# Nanobody variants against a Bacteroidota HD domain-containing protein

Target, an HD domain-containing protein from Bacteroidota (possibly one domain of it): MSFRKLKVFIIQKLQSEIPQTLSYHGVHHTLEVLEVCNQYIKRLKIAKREAELLRTAALLHDTGFIWTYTKHEERGVSFAREILPDWGFHENEIDRISKMILATRIPQKPQNLLEEILCDADLDYLGTNRFYTIGSTLYRELLTFKLIDNEDSWDKIQINFLSHHRYHTKYGKKYREPQKRHNLETIFRRKGFQKEDIESDL

Starting binder, a 118-residue nanobody (VHH): EVQLVESGGGLVQPGGSLTLSCAASGSNISFFDMAWYRQAPGKKRELVAGIGGSGGTEYADSVKGRFTISRDNAKNSVYLQMNSLRAEDTAVYYCAVEVSVLGGSHHWGQGTLVTVSS

Here is the predicted structure of the unmutated complex.
């Protein structure tokens, strides 16, 4: 079994089967999350087998979008349990990978370091200069599925989410939260919203 | 915006049956889980039944064995078969798309009133 071969298999499946209308939850998102996980693995010197579990979870975490928007994490776990025995993962390792995938569900409640890393990697863009570029792809996705009507609704959803989201890892808290706060404040200023106005709507 | 239109509500005697329908437009619902909720006067809205894209179902304890949720993806529709109706089933029934946009709320229909009265 080789992670490189598993990656090829999963990326090809995502490329061929994930709906093209998913401008945010596409193959590119999976690859970006995997890359951020690799940065955490190097930074934190994660042991080889633990790193393989984390990379596998990252690779699989959005496969549920092939079949469903709703509870895609649970559907992705079903897929992971179906295929991972054939790739040399033991049942306890599959359980750990499954828990990492489930931890990405919002609101995120990770229970250990690997789960925290995947959760922070999944939402890394919130605390970066890429916030608006990447966020616009989710806006387009929601418009395409008719789940929002306009930019004002999108801004309110983002403000509510950013106000309640917290990074989990020490790195995320130290190096991502400040930029995330700046990105949130920029939405407030651009749209003329007051923090009180948004919190009262919650 | 996805539009959900409920129908099939009305007045029925205890022990009777009704079939509620939910027609969706604006988006293909086959990609989403769907649900029926209800809200009785003075109470908060509660889940009655849910159905997943792959056909898995769940029910509130109060309706198990009496209500059946189903979907017809070709007609972009969801149904709730309600049998052995009781006075406590009186409520406005709402169809919903089960999706949470960054932790946000469901998409709701306008509701259809079911009154169970002797």
């Amino acid at each position: 079994m080789s992670f490189r071969k598993l990656k090829v298999f999963i990326i090809q499946k995502l490329q061929s089967e994930i709906p093209q209308t998913l401008s945010y939850h596409g193959v590119h998102h999976t690859l970006e999350v995997l890359e951020v996980c690799n940065q955490y693995i190097k930074r934190l010197k994660i042991a080889k087998r633990e790193a393989e579990l984390l990379r596998t979870a990252a690779l699989l975490h959005d496969t549920g979008f092939i079949w469903t928007y709703t509870k895609h994490e649970e559907r992705g776990v079903s897929f992971a349990r179906e295929i991972l025995p054939d790739w040399g993962f033991h049942e306890n390792e599959i359980d750990r990978i499954s828990k990492m995938i489930l931890a990405t569900r919002i609101p995120q409640k990770p229970q250990n370091l690997l789960e925290e890393i995947l959760c922070d990697a999944d939402l890394d863009y919130l605390g970066t200069n890429r916030f608006y570029t990447i966020g616009s792809t989710l806006y387009r996705e929601l418009l395409t599925f008719k789940l929002i009507d306009n930019e004002d609704s999108w801004d309110k959803i983002q403000i509510n989410f950013l106000s309640h989201h917290r990074y989990h890892t020490k790195y995320g808290k130290k190096y991502r939260e400040p930029q995330k706060r700046h990105n949130l404040e920029t939405i407030f200023r651009r749209k003329g919203f007051q923090k009180e106005d948004i919190e009262s709507d919650l | 915006e996805v539009q959900l239109v409920e129908s099939g509500g009305g007045l029925v005697q205890p022990g009777g049956s009704l079939t509620l329908s939910c027609a969706a437009s604006g988006s293909n619902i086959s990609f989403f889980d769907m649900a029926w909720y209800r809200q009785a006067p003075g109470k908060k809205r509660e889940l009655v039944a849910g159905i997943g894209g792959s056909g898995g179902t769940e029910y509130a304890d109060s309706v198990k064995g009496r209500f059946t949720i189903s979907r017809d993806n070709a007609k972009n529709s969801v149904y709730l078969q309600m049998n052995s109706l009781r006075a406590e089933d009186t409520a406005v029934y709402y169809c919903a798309v089960e999706v949470s946009v960054l932790g946000g709320s469901h998409h709701w229909g306008q509701g259809t009133l079911v009154t169970v009265s002797s």

Numbering runs sequentially along each chain, not by an antibody scheme. All structures and binding outcomes here were computed, and none was measured.

In the starting complex, the binder's CDR1 lay against target Trp67 to Thr70, with binder Phe31 and Phe32 both touching target Tyr69 and Phe145. In CDR3, Val101 and Leu102 reached a hydrophobic helical surface formed by target Leu142, Trp154, Ile157 and Phe161. The binder's N-terminus ran beside the target loop from Lys146 to Asp149.

Each candidate was built on, and compared with, the best design up to that point, called the reference.

## Phe31→Met/Val101→Ile

Against the starting reference, the Phe31→Met/Val101→Ile variant roughly tied on predicted affinity. Binder Met31 kept the backbone hydrogen bonds to target Thr68 and Tyr69 but gave up the ring's packing against Trp67, Tyr69 and Phe145. Binder residue 101 moved from target Leu142 and Ile157 to Tyr69 and Leu138, and binder Asp33 gained a salt bridge to target Lys71. Gains and losses may have cancelled, and neither swap was kept.

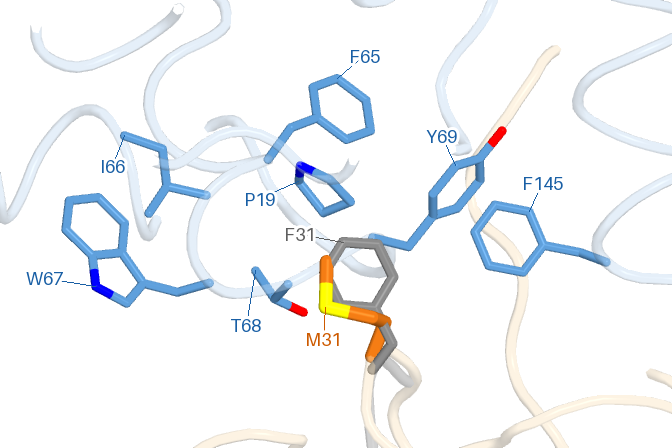
Phe31→Met near target Pro19, Trp67, Tyr69 and Phe145, with the old side chain gray, the new one orange and target residues blue. The close-ups each come from a single predicted structure, whose polar contacts are dashed; the text follows the consensus of the predictions, so the two can differ.

## Ser54→Glu/Gly104→Pro

I'd call Ser54→Glu/Gly104→Pro a predicted winner for binding the target. In CDR2, Ser54 had made no lasting contact, whereas glutamate lay against target Trp67 and formed a salt bridge with Arg75. Binder Pro104 only grazed target Ile106 and Pro107, though proline may also have stiffened CDR3. This candidate alone could not divide the credit, and both swaps entered the reference.

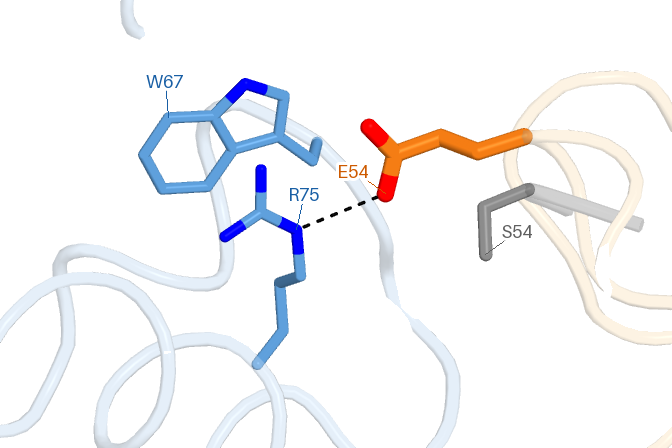
Ser54→Glu with target Trp67 and Arg75.

## Phe31→Met/Leu102→Pro

For Phe31→Met/Leu102→Pro, the predicted outcome was a large loss of affinity. The binder could not be placed reliably, leaving no new contacts to read. Its Leu102 had rested on target Leu138, Trp154 and Phe161, and proline both shortens that reach and constrains the backbone. Since Met31 had appeared in a tie, proline was the likelier cause.

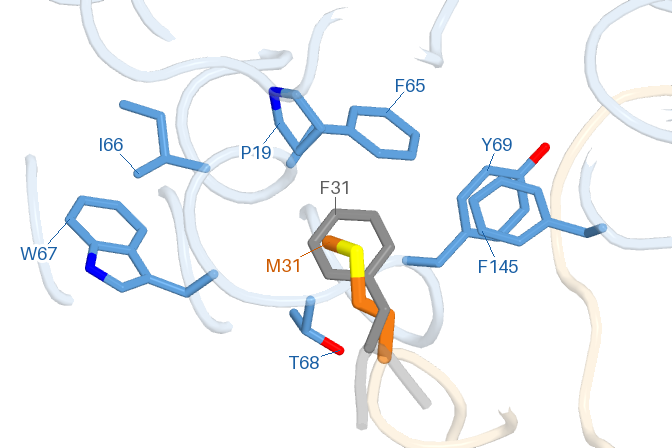
Phe31→Met with target Pro19, Phe65 to Tyr69, and Phe145.

## Glu54→Asp

With Glu54→Asp, the binder was predicted to bind more weakly than the reference. Aspartate kept the negative charge but held neither the salt bridge to target Arg75 nor the contact with Trp67. It is one methylene shorter than glutamate, so the charge apparently helped only with enough reach. Glu54 stayed.

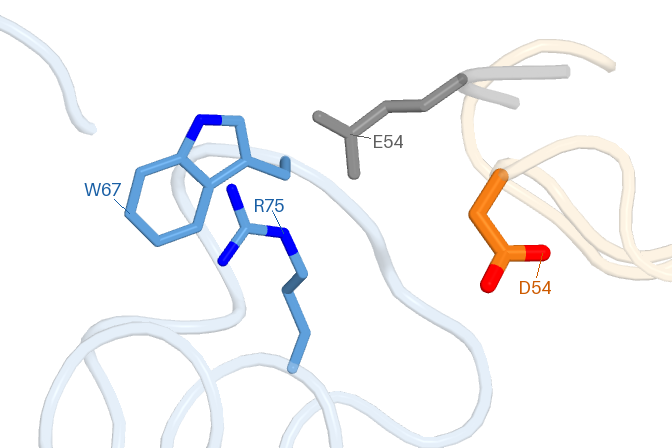
Glu54→Asp beside target Trp67 and Arg75.

## Phe31→Asn

What Phe31→Asn did was sharply reduce predicted binding. No dependable bound arrangement emerged. In the reference, the ring had sat among target Pro19, Phe65, Trp67, Thr68, Tyr69 and Phe145. A short polar amide probably could neither fill this largely nonpolar patch nor repay the cost of shedding its water.

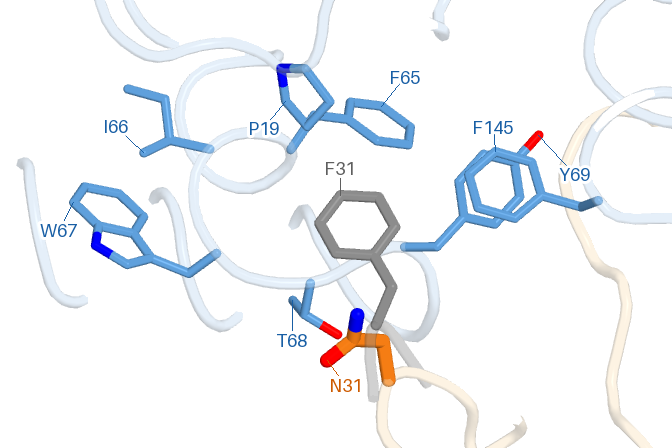
Phe31→Asn among target Pro19, Phe65, Trp67, Tyr69 and Phe145.

## Ser100→Glu

Against the reference, the Ser100→Glu variant won on predicted affinity. This CDR3 serine had only brushed target Tyr69, Thr70 and Lys71. Glutamate packed against target Tyr69, hydrogen-bonded to the backbone of Lys71 and formed a salt bridge with Arg105. These gains seemingly outweighed the nearby negative charge of target Glu73, and Glu100 was carried forward.

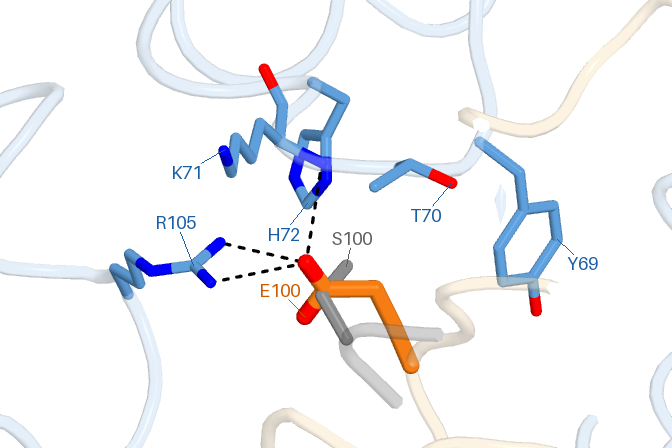
Ser100→Glu with target Tyr69 to His72 and Arg105.

## Phe31→Arg/Leu102→Phe

I'd call Phe31→Arg/Leu102→Phe about neutral for predicted binding. Binder Arg31 lost the aromatic packing but still touched target Pro19, kept the position's backbone hydrogen bonds and added bonds to the backbone of target Phe65 and Ile66. Binder Phe102 met the same hydrophobic residues as leucine. Both positions seemed to allow some latitude, although opposing effects could have cancelled. The reference was unchanged.

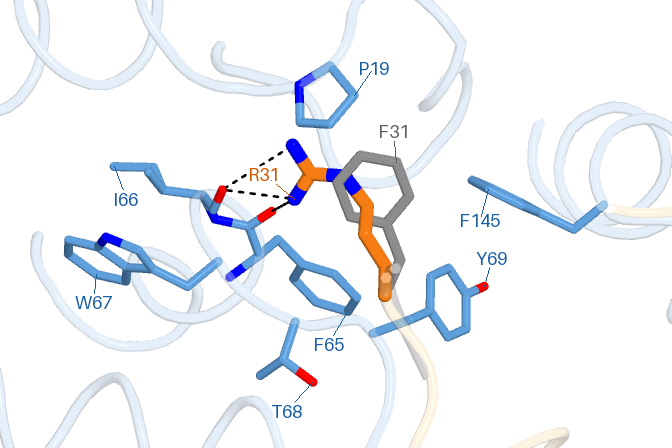
Phe31→Arg with target Pro19, Phe65 to Tyr69, and Phe145.

## Val99→Tyr/Gly103→Glu

The computed outcome for Val99→Tyr/Gly103→Glu was a loss of affinity. In CDR3, Tyr99 kept valine's contact with target Leu147 and added a hydrogen bond to its backbone. Binder Glu103 bonded to target Asn160, where glycine had skimmed Ile106. However, binder Glu100 lost its bond to target Lys71, and binder Glu1 lost its packing and backbone bond with target Asp149. The new bonds may have cost better ones.

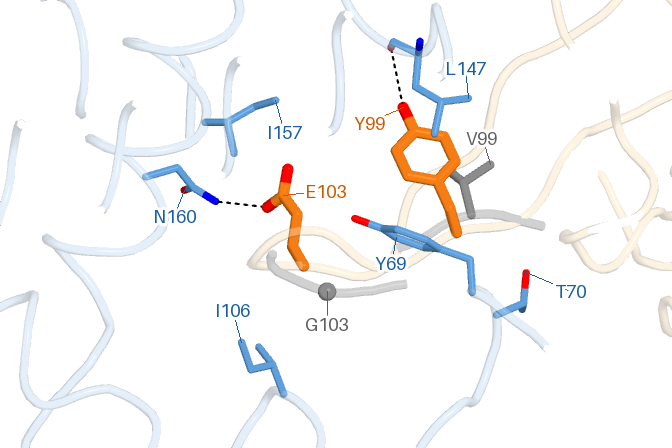
Val99→Tyr/Gly103→Glu with target Tyr69, Ile106, Leu147 and Asn160.

## Glu100→Asp/Pro104→Ala

The Glu100→Asp/Pro104→Ala binder was predicted to bind far more weakly than the reference. Its Asp100 lost the contacts with target Tyr69, Lys71 and Arg105 and merely grazed Ile106. Binder Ala104, like proline, made only marginal contact, and binder Glu54 came off target Trp67. Insufficient reach at position 100 was a plausible cause, but a looser CDR3 could have contributed.

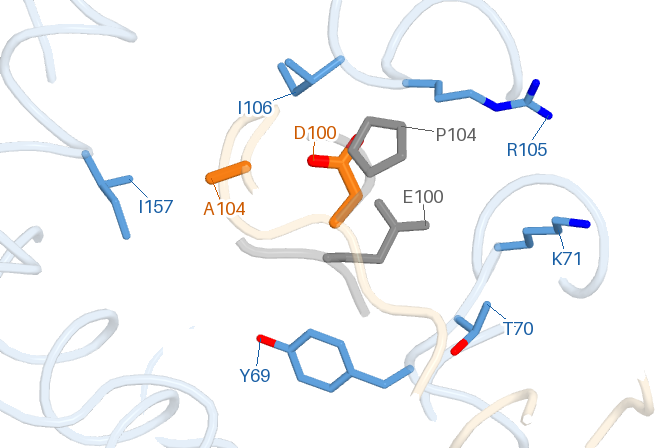
Glu100→Asp/Pro104→Ala with target Tyr69, Lys71, Arg105, Ile106 and Ile157.

## Ser27→Glu

What Ser27→Glu did, basically, was cut modelled binding severely. This CDR1 serine had hydrogen-bonded to the backbone of target Phe145 and leaned on Lys146, while glutamate only lay against Phe145. Packing was also lost between binder Glu1 and target Asp149, and between binder Glu54 and target Trp67. A carboxylate cannot donate a hydrogen bond as a hydroxyl does, and its bulk may have shifted the binder.

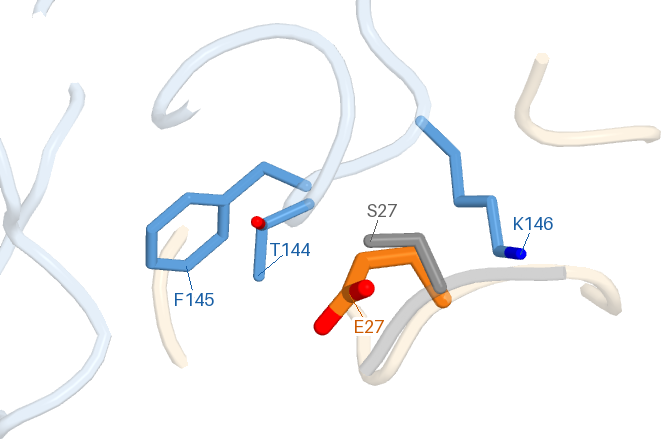
Ser27→Glu beside target Thr144, Phe145 and Lys146.

## Phe31→Val/Leu102→Asp

Against the reference, the Phe31→Val/Leu102→Asp variant lost heavily on predicted affinity. It gave no trustworthy complex. Valine may have been too short to span target Pro19, Trp67, Tyr69 and Phe145 as the ring had. Aspartate would have brought a charge to target Leu138, Trp154, Ile157 and Phe161, the nonpolar surface leucine had covered. Either or both could have been responsible.

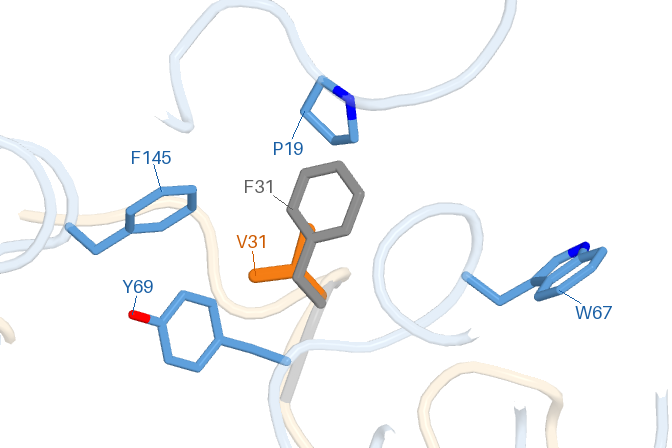
Phe31→Val, with the variant laid onto the earlier design's pose, near target Pro19, Trp67, Tyr69 and Phe145.

## Pro104→Glu

I'd call Pro104→Glu a loser for predicted binding. Proline had hardly touched target Arg105 and Ile106, whereas glutamate hydrogen-bonded to target Asn160. Yet binder Glu100 lost its bond to the target Lys71 backbone, as it had when binder Glu103 reached the same asparagine. Proline may have served mainly to shape CDR3, and it was retained.

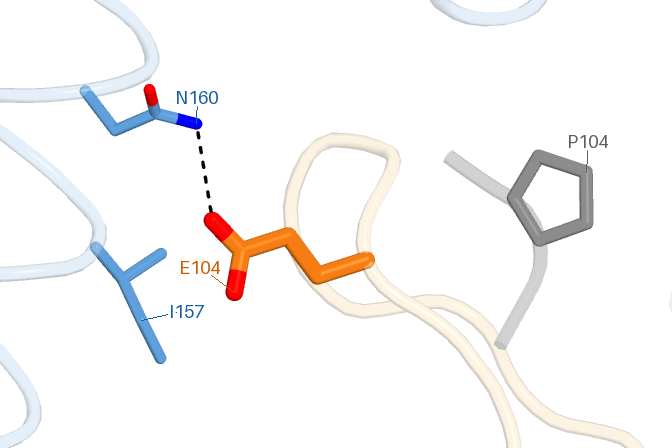
Pro104→Glu, with the old binder laid onto the new pose, near target Ile157 and Asn160.

## Phe31→Met/Gly53→Ala

For Phe31→Met/Gly53→Ala, the predicted outcome was a gain of affinity. In CDR2, Gly53 had lacked a stable contact, and alanine settled against target Thr68. Binder Met31 kept its backbone bonds and its packing with target Pro19 and Trp67, trading side-chain contact with Tyr69 and Phe145 for Thr68. A closer fit around that threonine may explain the gain, but neither swap was tested alone. Both entered the reference.

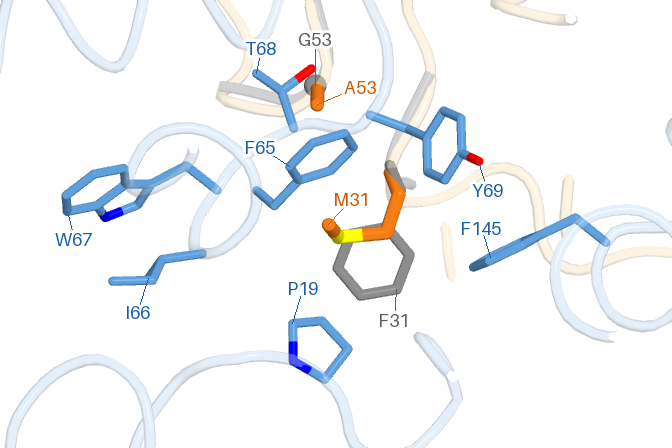
Phe31→Met/Gly53→Ala with target Pro19, Trp67, Thr68, Tyr69 and Phe145.

## Ala53→Leu/Val99→Leu

With Ala53→Leu/Val99→Leu, the binder was expected to bind far more weakly than the reference. Its position on the target was too uncertain to interpret. Binder Ala53 and Val99 had already been touching target Thr68 and Leu147, respectively, so the larger leucines may have crowded one or both spots.

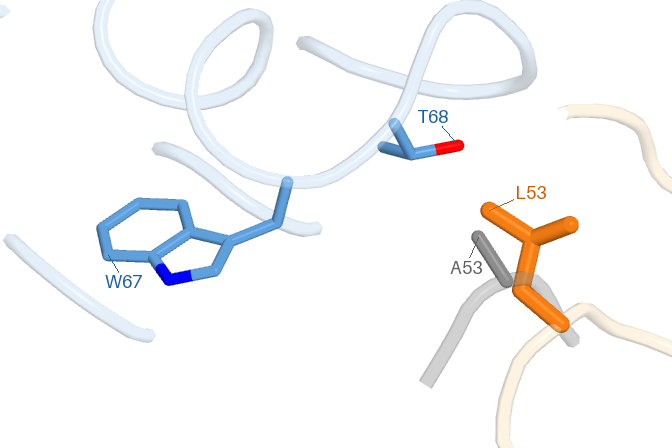
Ala53→Leu beside target Trp67 and Thr68.

## Phe32→Tyr/Glu98→Thr

What Phe32→Tyr/Glu98→Thr did was greatly reduce predicted binding. In CDR1, Tyr32 stayed on target Tyr69 and Leu147 but left Phe145. In CDR3, Thr98 kept the backbone bond to target Thr70 and added packing there. Binder Met31 shifted from target Pro19 and Thr68 to Tyr69, and binder Ser27 lost target Lys146. The tyrosine hydroxyl may have displaced CDR1, although an effect of removing Glu98 could not be excluded.

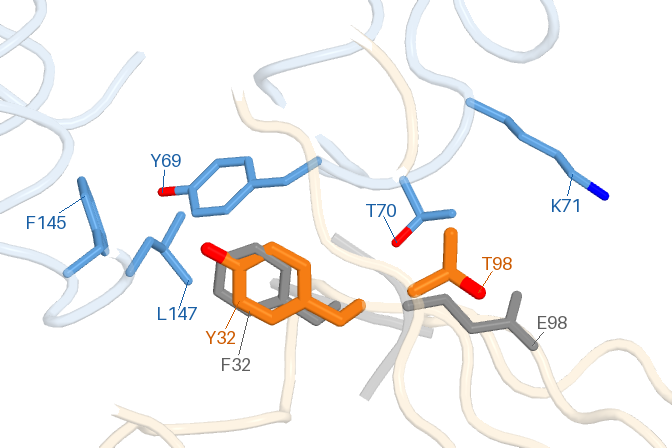
Phe32→Tyr/Glu98→Thr with target Tyr69, Thr70, Lys71, Phe145 and Leu147.

## Glu54→Leu/Leu102→Asp

Against the reference, the Glu54→Leu/Leu102→Asp variant lost by a wide margin on computed affinity. No credible binding geometry was found. Binder Leu54 could not have kept the salt bridge to target Arg75, and binder Asp102 would have set a charge against the hydrophobic surface around target Trp154. Both candidates carrying Asp102 fared very poorly, but neither isolated it.

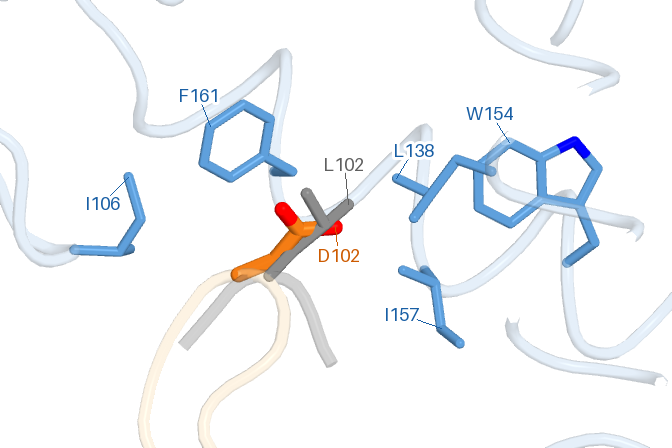
Leu102→Asp with target Ile106, Leu138, Trp154, Ile157 and Phe161.

## Val101→Met

I'd call Val101→Met a predicted loser for binding the target. Valine had nestled against target Leu142, Leu147 and Ile157, while methionine reached instead to target His25, Phe65, Tyr69 and Leu138. Neighbouring binder Glu100 moved its packing from target Tyr69 to Lys71. Methionine found ample partners, so the contacts did not fully explain the loss; a compact, branched side chain may suit the loop better.

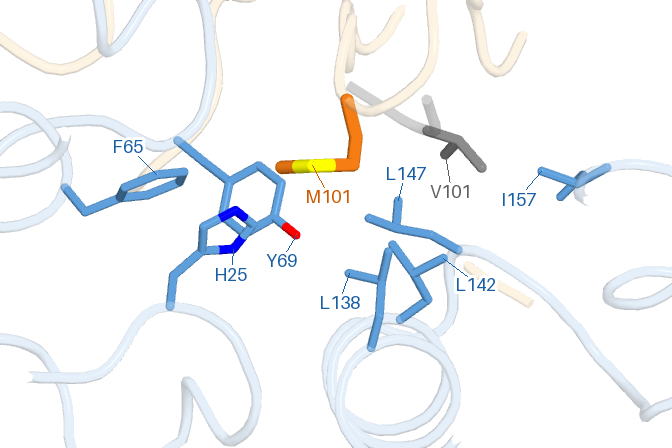
Val101→Met with target His25, Phe65, Tyr69, Leu138, Leu142, Leu147 and Ile157.

## Phe31→Met/Gly53→Ala/Ser54→Glu/Ser100→Glu/Gly104→Pro

The best design of the series carried these five swaps. It ranked far above the start in predicted binding, and its interface was modelled with confidence.

Final sequence: EVQLVESGGGLVQPGGSLTLSCAASGSNISMFDMAWYRQAPGKKRELVAGIGAEGGTEYADSVKGRFTISRDNAKNSVYLQMNSLRAEDTAVYYCAVEVEVLGPSHHWGQGTLVTVSS

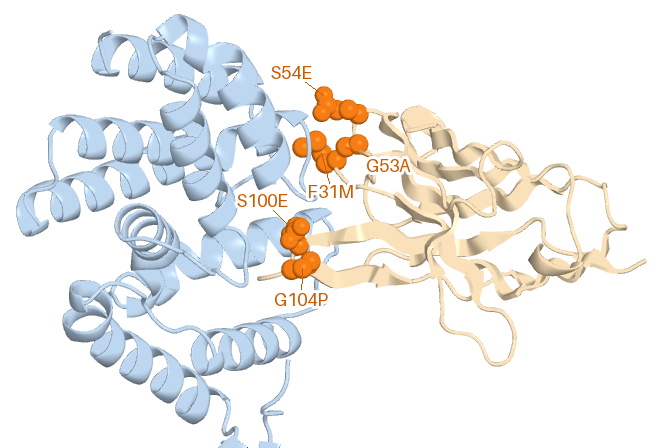
The whole final complex, with the target pale blue, the binder pale orange and side chains that differ from the start as orange spheres.

## What this target wants from a binder

The predictions favored a hydrophobic CDR3 tip supported by two salt bridges. At the tip, binder position 101 suited valine, with isoleucine apparently tolerated, and position 102 suited leucine or possibly phenylalanine against target Leu138, Trp154, Ile157 and Phe161. Glutamates at binder positions 54 and 100 had the length to reach target Arg75 and Arg105, respectively.

In CDR1, the better-ranked designs kept Ser27 and Phe32, with a long or large side chain at position 31 (methionine, phenylalanine or arginine) whose backbone bonded to target Tyr69. The best also had compact binder residues Ala53 and Val99 against target Thr68 and Leu147, and Pro104 in CDR3.

Single swaps in the binder argued against Glu27, Asn31, Asp54, Met101 and Glu104. Paired swaps cast less certain doubt on Val31, Asp100, proline or aspartate at 102, leucine at 53, bulkier residues at 99, Glu103, and Tyr32 with Thr98. New hydrogen bonds did not improve predicted binding when they came at the expense of the bond from binder Glu100 to the target backbone.